Client: How does a nanobody grip a surface where greasy and aromatic side chains lie among acidic ones and exposed backbone? That is the problem posed by this site on a YopX protein domain-containing protein from an unclassified Paenibacillus.

Target sequence: MRNIKFRGKRVDNGEWVHGYLIGEDVIVGEIVEWDSEYFCTEFWQKVDPATVGQFIDLPNYGVWEGDIYEFTRPWSNGALERGVVKCTEHAEWAVNAWMLTGIYEHGKPIGNIHDNPELLQGENKLG

Starting nanobody: QVQLQESGGGLVQAGGSLRLSCAASGRISDLDVLGWYRQAPGKERELVATITSRGLTNYADSVRGRFTIARDNAKNTVYLQMNSLNPEDTAVYYCNALRLDYAEHRVKRYWGQGTQVTVSS

Predicted structure:
């Protein structure tokens, strides 16, 4: 069974945990015990839902929802742009106005909105 | 005890659309996560989409942009709108629901019986 991977900050210590999201605020590990009604997992970590982000598995790149992605704009002779990796209203991954699938090979994550909000000093400064 | 019943499956041509419904015997507002899984012949069951009680949605990459999950608490039903279907979407689609037990750190899991979706080329 394939599951979508998530990260979030633990409410008890503020550290990142990675795993599978259940509901809005619990990240768990693999299922280790089950019966007809219930299952239990390797770990159970309550997280701050505001920090929860989905893993985006791109060829040769791993990117998280909430990453701050810095990339060279297409057709721009090297101009840099940065923004937050977000899901659009059409359920597609994007950075600012650019589809992630169209720019990810020409950039990299430089931080994330939860640890490094200072990297977002307004889009006008970068572009 | 929550019972889940899928409907809306069938045969559709490639490029077409289909809407699946899942009716619950209990209130879906009492369930923490609702979702759809699918299993194609010879493959493992895979997650398609989930929606939380507050409306947060998540999608498998293979269906993102084509499928939409929605819930209607008044009708006690969760839906999967499937657009731009292709033959690789052919599978039995299962409704799923989860209730979290925060005190015991365990998850109660409910499954429907499944509905067949067949996409012809």
């Amino acid at each position: 069974m394939r599951n979508i991977k998530f990260r979030g900050k633990r409410v008890d210590n503020g550290e990142w945990v990675h795993g599978y999201l259940i509901g809005e605020d619990v990240i768990v590990g693999e299922i280790v015990e089950w019966d007809s009604e219930y299952f239990c997992t390797e770990f159970w970590q309550k997280v701050d839902p505001a920090t929860v982000g989905q893993f985006i598995d791109l060829p040769n790149y791993g990117v998280w929802e909430g990453d701050i992605y810095e990339f060279t704009r297409p057709w721009s002779n090297g101009a840099l742009e940065r923004g937050v990796v977000k899901c659009t209203e059409h359920a597609e991954w994007a950075v600012n106005a650019w589809m992630l699938t169209g720019i990810y090979e020409h950039g990299k994550p430089i931080g994330n909105i939860h640890d490094n909000p200072e990297l977002l000093q307004g889009e006008n400064k970068l572009g | 005890q929550v019972q889940l019943q899928e409907s809306g499956g069938g045969l559709v041509q490639a490029g077409g659309s289909l809407r699946l419904s899942c009716a619950a015997s209990g209130r879906i507002s009492d369930l923490d996560v609702l979702g759809w899984y699918r299993q194609a012949p010879g493959k493992e069951r895979e997650l398609v989409a989930t929606i939380t009680s507050r409306g947060l949605t998540n999608y498998a990459d293979s269906v993102r942009g084509r499928f939409t999950i929605a819930r209607d608490n008044a009708k006690n039903t969760v839906y999967l709108q499937m657009n731009s279907l292709n033959p690789e979407d052919t599978a039995v689609y299962y409704c799923n629901a989860l209730r979290l037990d925060y005190a015991e750190h365990r998850v109660k899991r409910y499954w429907g019986q499944g509905t067949q979706v067949t996409v012809s080329s």

Consultant: Every structure and binding outcome here comes from computation, with nothing measured. Numbering runs sequentially along each chain, without an antibody scheme. In the starting model, the binder's CDR3 sets Leu100 against target Ile22, Val26 and Trp44, while its Val107 and Arg109 pair backbones with target Phe39 and Glu37. CDR1 touches target Ile22, and CDR2 meets target Glu24. Each variant is compared with the incumbent, the best design so far.

Client: What happens with Val33 to Ile in CDR1 and Leu100 to Gln in CDR3?

Consultant: Together they are expected to hurt badly. Binder Val33 and Leu100 both rest on target Ile22 beforehand, and the variant has no reliable docked position. A polar amide may suit that hydrophobic patch poorly, but the two mutations cannot be separated.

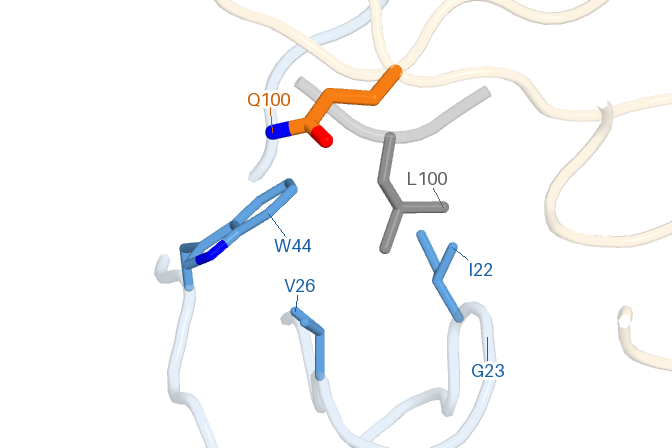
Leu100 to Gln, overlaid on the earlier pose near target Ile22, Val26 and Trp44, with the old side chain gray, the new one orange and target residues blue. In every panel, a dashed line is a polar contact in that particular model; the text follows the consensus of the predictions, so the two can differ.

Client: And Thr52 to Ser in CDR2, with His105 to Arg in CDR3?

Consultant: This pair is expected to help, and it becomes the incumbent. Ser52 gives up threonine's contacts with target Gly23 and Glu24, while Arg105 lies against target Trp44 as histidine does. The binder shifts, bringing its Asp32 onto target Gly23 and letting its Arg109 hydrogen-bond to the backbone of target Asp35. Arginine's cation may suit the tryptophan ring, though neither mutation can take the credit alone.

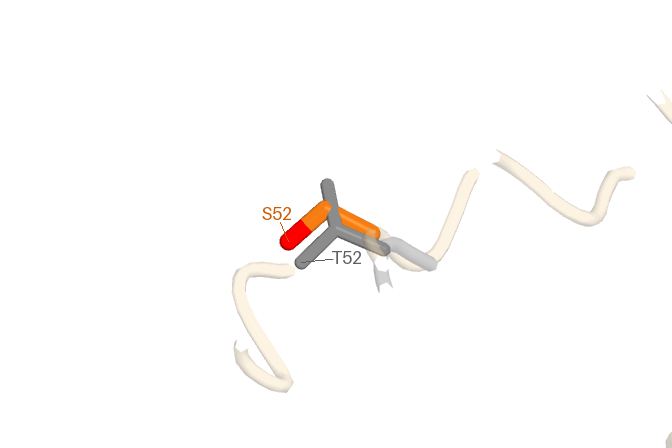
Thr52 to Ser, with the old binder overlaid on the new pose and no target residue near enough to draw.

Client: What about Val107 to Thr in CDR3?

Consultant: It is expected to hurt. Both residues touch target Phe39 and keep the backbone hydrogen bond to it, so the contacts do not explain the loss. Possibly a hydroxyl is less comfortable than a methyl beside that ring.

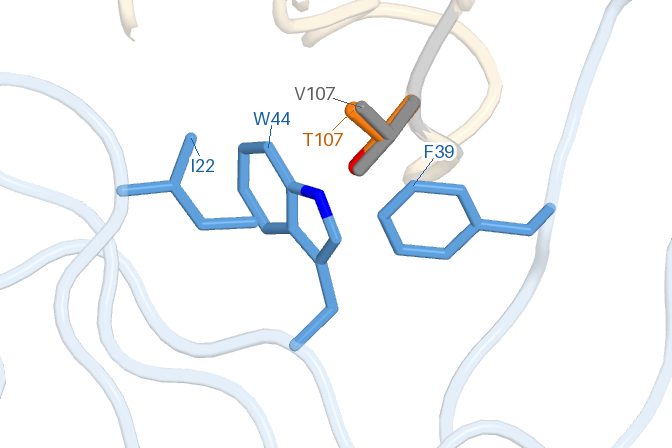
Val107 to Thr beside target Ile22, Phe39 and Trp44.

Client: How does Lys108 to Phe fare, next along the loop?

Consultant: The mutation is expected to hurt. Lysine touches target Tyr38, and phenylalanine reaches target Glu37 as well. However, the binder moves, gaining CDR2 hydrogen bonds to target Glu24 while losing the Asp32 contact with target Gly23 and the Arg109 bond to target Asp35. That trade may be unfavorable.

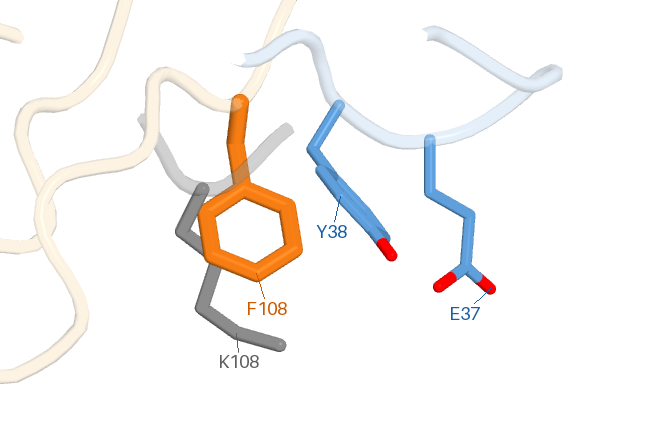
Lys108 to Phe beside target Glu37 and Tyr38.

Client: Suppose Asp32 to Gly in CDR1 comes with Arg109 to Lys in CDR3?

Consultant: That combination is expected to hurt. Lys109 keeps arginine's hydrogen bonds and extends its packing from target Phe39 to Glu37 and Tyr38. Gly32 only grazes target Ile22 and Gly23, whereas aspartate rests on the latter. A looser CDR1 could be the cost, but so could the lost guanidinium group.

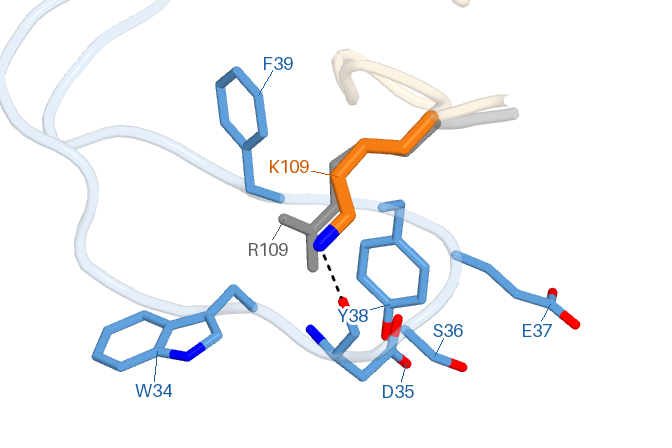
Arg109 to Lys along the target stretch from Trp34 to Phe39.

Client: What does Arg105 to Gly do?

Consultant: Removing this side chain is expected to hurt. Arginine leans on target Trp44, while glycine scarcely reaches it or target Cys40. The pose changes, and binder Tyr102 loses its hold on target Asp25 and Val26. This suggests that position 105 also steadies the neighboring loop.

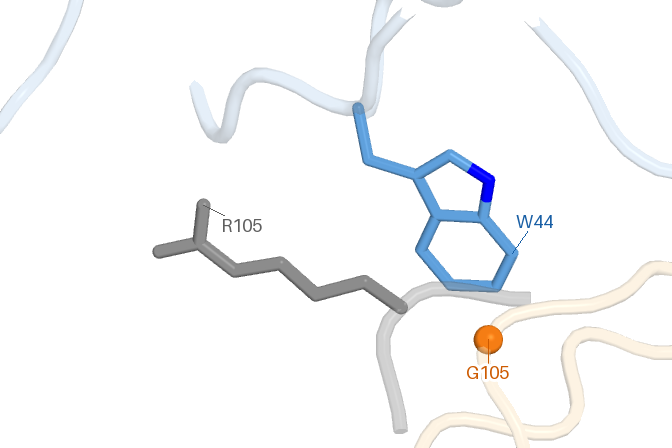
Arg105 to Gly beside target Trp44.

Client: And Arg105 to Tyr?

Consultant: Tyrosine is expected to hurt too. It still lies against target Trp44, but the binder loses the hydrogen bonds from Tyr102 to target Asp25 and from Arg109 to target Asp35. Merely covering the tryptophan seems insufficient, and arginine's charge or flexible reach may matter.

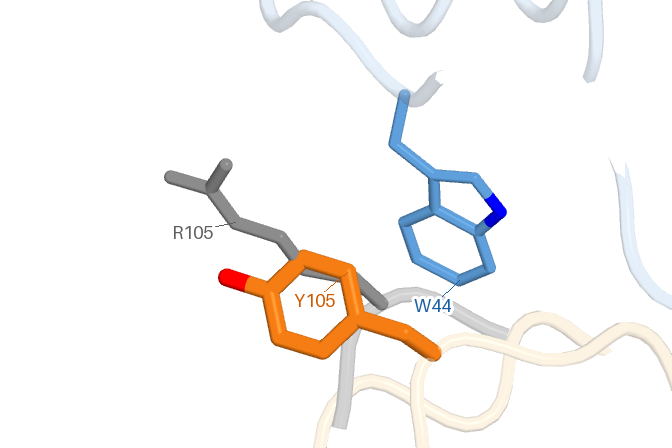
Arg105 to Tyr beside target Trp44.

Client: What follows from Tyr102 to Leu in CDR3?

Consultant: It is expected to hurt severely. Tyrosine spans target Val26 and Trp44 and hydrogen-bonds to target Asp25. Leucine retains only the tryptophan contact, and the binder shifts. A ring tipped with a hydroxyl probably fits this boundary between hydrophobic and acidic surface, where leucine can serve only one side.

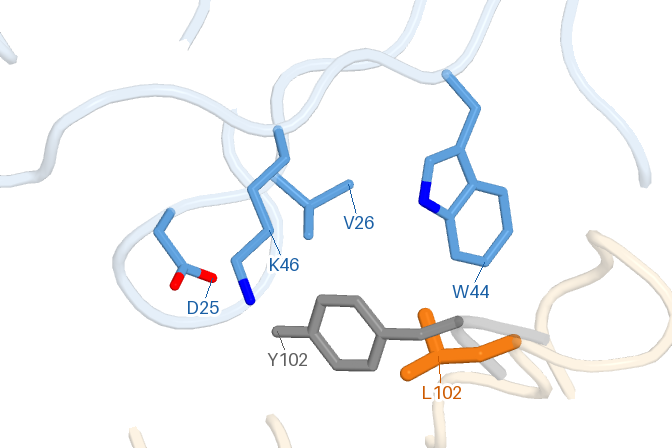
Tyr102 to Leu among target Asp25, Val26, Trp44 and Lys46.

Client: How about Leu100 to Tyr together with Arg105 to Phe?

Consultant: These are expected to hurt greatly. In the incumbent both positions touch target Trp44, but the variant cannot be placed with confidence. Two rigid rings may crowd that area, although there are no dependable new contacts to show it.

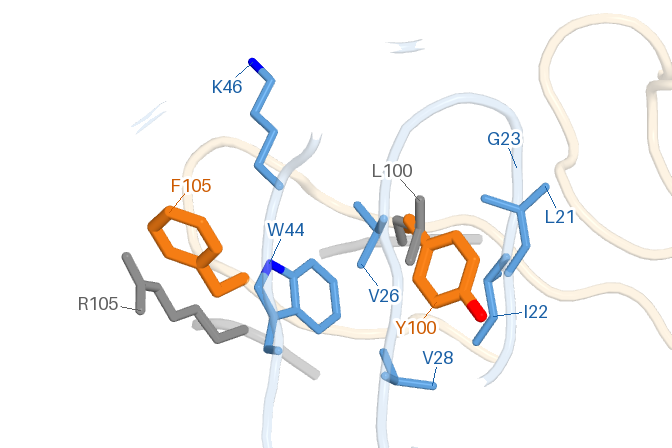
Leu100 to Tyr and Arg105 to Phe, overlaid on the earlier pose near target Ile22, Val26 and Trp44.

Client: What about Asp32 to Phe?

Consultant: On its own, this is expected to hurt badly. Aspartate sits against target Gly23, and with phenylalanine no credible binding arrangement emerges. There may be too little room for a bulky ring so near the target backbone.

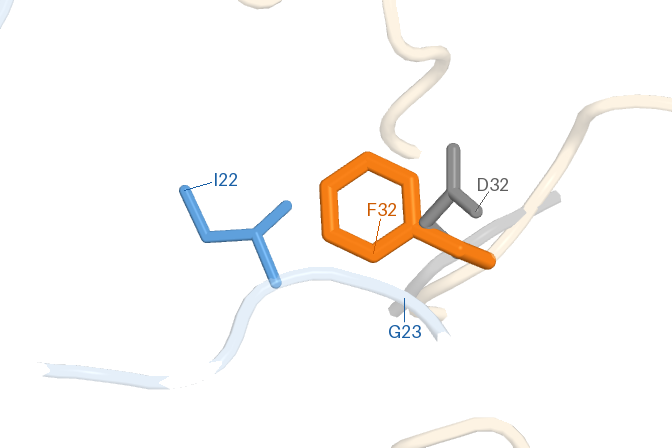
Asp32 to Phe near target Ile22 and Gly23.

Client: And Val107 to Ala with Arg109 to Asn?

Consultant: Shortening both is expected to hurt a great deal. The original residues pair with the target backbone and flank target Phe39, while the variant finds no convincing pose. Alanine and asparagine could still form backbone bonds, so the pairing may need side-chain support from one or both positions.

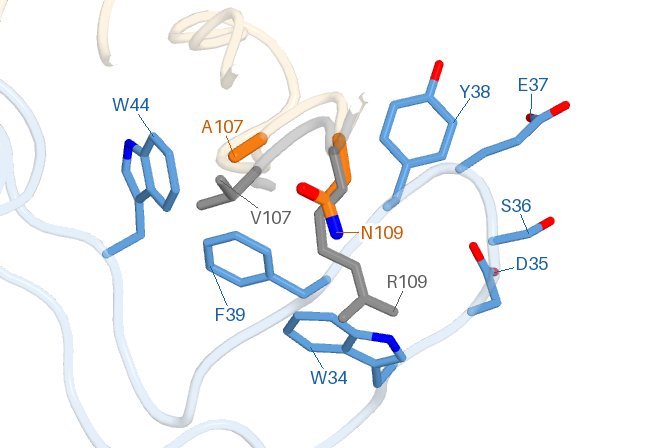
Val107 to Ala and Arg109 to Asn near target Asp35, Glu37, Phe39 and Trp44.

Client: What do Leu100 to Met and Lys108 to Arg bring?

Consultant: They are expected to hurt substantially. Methionine touches the same target residues as leucine, and Arg108 keeps target Tyr38 while adding a salt bridge to target Glu37. Binder Asp32 leaves target Gly23, but other contacts appear, so the contacts explain little. Leucine's branched shape may matter, though this pair does not isolate it.

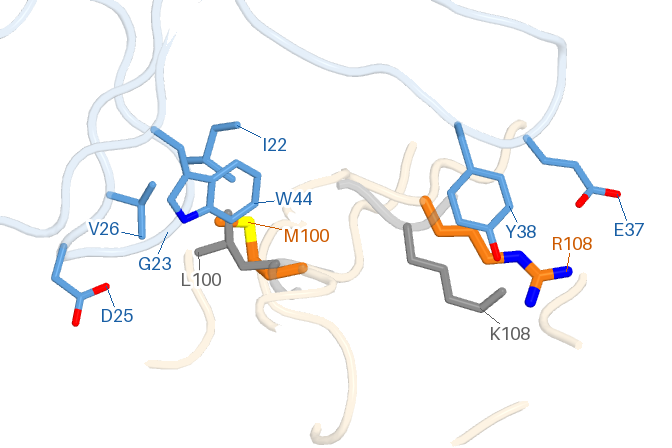
Leu100 to Met and Lys108 to Arg with target Ile22, Val26, Glu37, Tyr38 and Trp44.

Client: How does Val33 to Gln fare?

Consultant: Glutamine is expected to help, and this variant becomes the incumbent. Valine by now only brushes target Ile22. The longer glutamine packs against it and hydrogen-bonds to the backbone of target Gly23, plausibly using its stem for one task and its amide for the other. As the binder resettles, its framework Leu47 gains a backbone bond to target Arg2 and contact with target Ile4, while its Asp32 leaves target Gly23 and its Arg109 releases target Asp35.

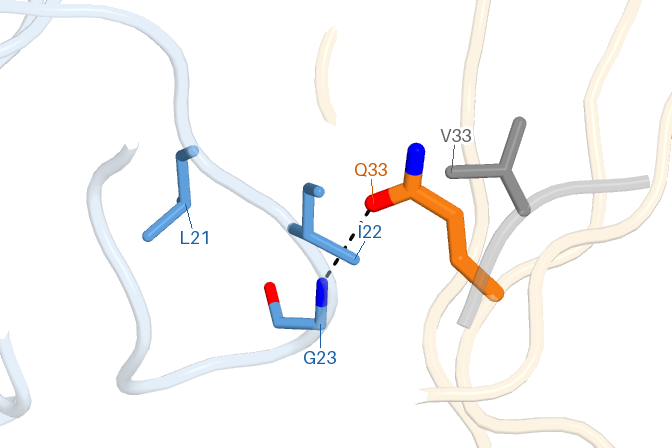
Val33 to Gln beside target Leu21, Ile22 and Gly23.

Client: What about Leu56 to Arg in CDR2 with Leu98 to Glu in CDR3?

Consultant: The pair is expected to help, and both are carried forward. Position 56 moves from target Glu24 to lie along target Leu21 and Val52, forming a salt bridge with target Glu65. Position 98 exchanges target Ile22 for Phe39 and makes a salt bridge with target Arg2. Matching these charges seems to outweigh losses that include the bridge from binder Arg54 to target Glu24, but each mutation's share is unknown.

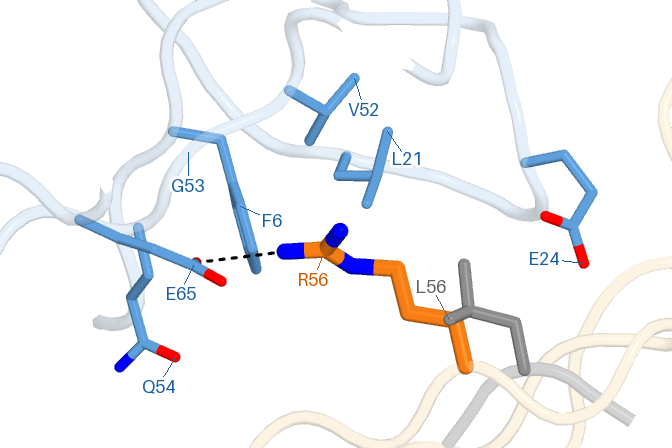
Leu56 to Arg among target Leu21, Glu24, Val52 and Glu65.

Client: And Asn58 to Glu in CDR2, with Leu100 to Phe?

Consultant: This variant is expected to hurt heavily. Position 58 touches target Phe6 either way. Phe100 meets target Ile22 and Gly23 but gives up Val26 and Trp44, and binder Gln33 loses both its contacts. The ring may be displacing the glutamine, although the new charge at 58 could contribute.

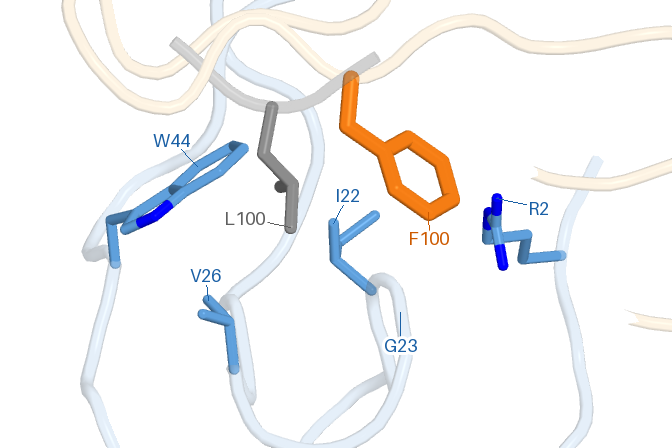
Leu100 to Phe with target Ile22, Gly23, Val26 and Trp44.

Client: What does Lys108 to Tyr do?

Consultant: It is expected to make little difference, so the incumbent stays. Both side chains rest on target Glu37 and Tyr38, though binder Glu98 loses contact with target Phe39. An aromatic ring is thus tolerable here, and the earlier phenylalanine result may reflect its missing hydroxyl or the different surrounding design.

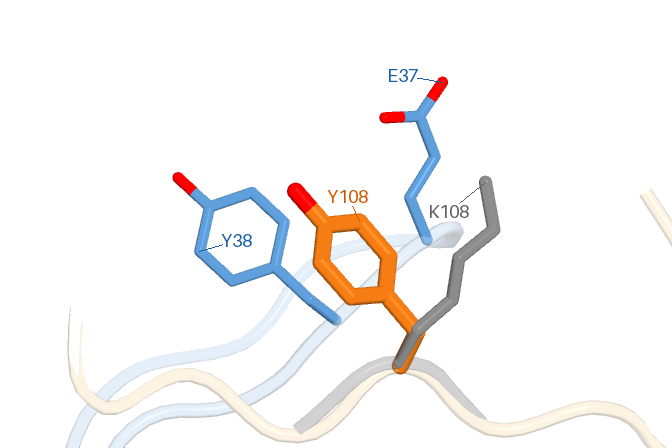
Lys108 to Tyr beside target Glu37 and Tyr38.

Client: Which design comes out best overall?

Consultant: The incumbent, carrying Val33 to Gln, Thr52 to Ser, Leu56 to Arg, Leu98 to Glu and His105 to Arg. Its predicted binding is far better than the starting nanobody's, and its interface is confidently modelled, with Ser52 now hydrogen-bonded to target Glu24.

Final sequence: QVQLQESGGGLVQAGGSLRLSCAASGRISDLDQLGWYRQAPGKERELVATISSRGRTNYADSVRGRFTIARDNAKNTVYLQMNSLNPEDTAVYYCNAERLDYAERRVKRYWGQGTQVTVSS

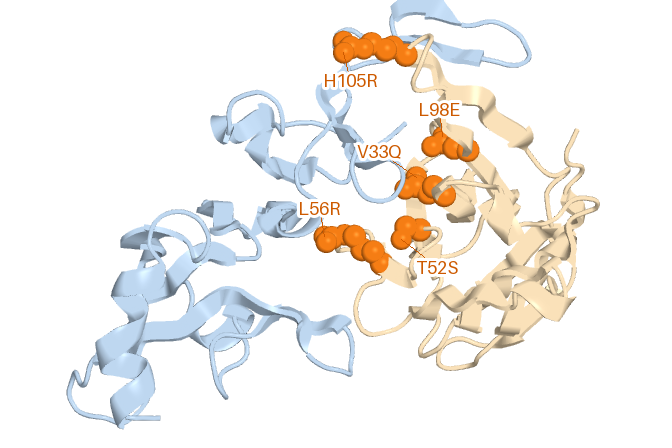
The whole final complex, with the target pale blue, the binder pale orange and side chains that differ from the start as orange spheres.

Client: So what does this target want from a binder?

Consultant: The predictions favor a CDR3 that covers target Ile22, Val26 and Trp44, using leucine at 100, a tyrosine at 102 that also reaches target Asp25, and arginine at 105. They favor backbone pairing with target Glu37 and Phe39, supported by nonpolar Val107 and the long Arg109. Around that core they prefer polar groups with specific partners: binder Gln33 for the backbone of target Gly23 and, taken together, Arg56 and Glu98 for target Glu65 and Arg2.

They argue against phenylalanine at binder position 32, leucine at 102, glycine or tyrosine at 105, and threonine at 107, and show no gain from rings at 108. Every variant replacing Leu100 fares far worse, always alongside another mutation, so keeping it is the cautious choice. Extra contacts alone do not ensure better predicted binding.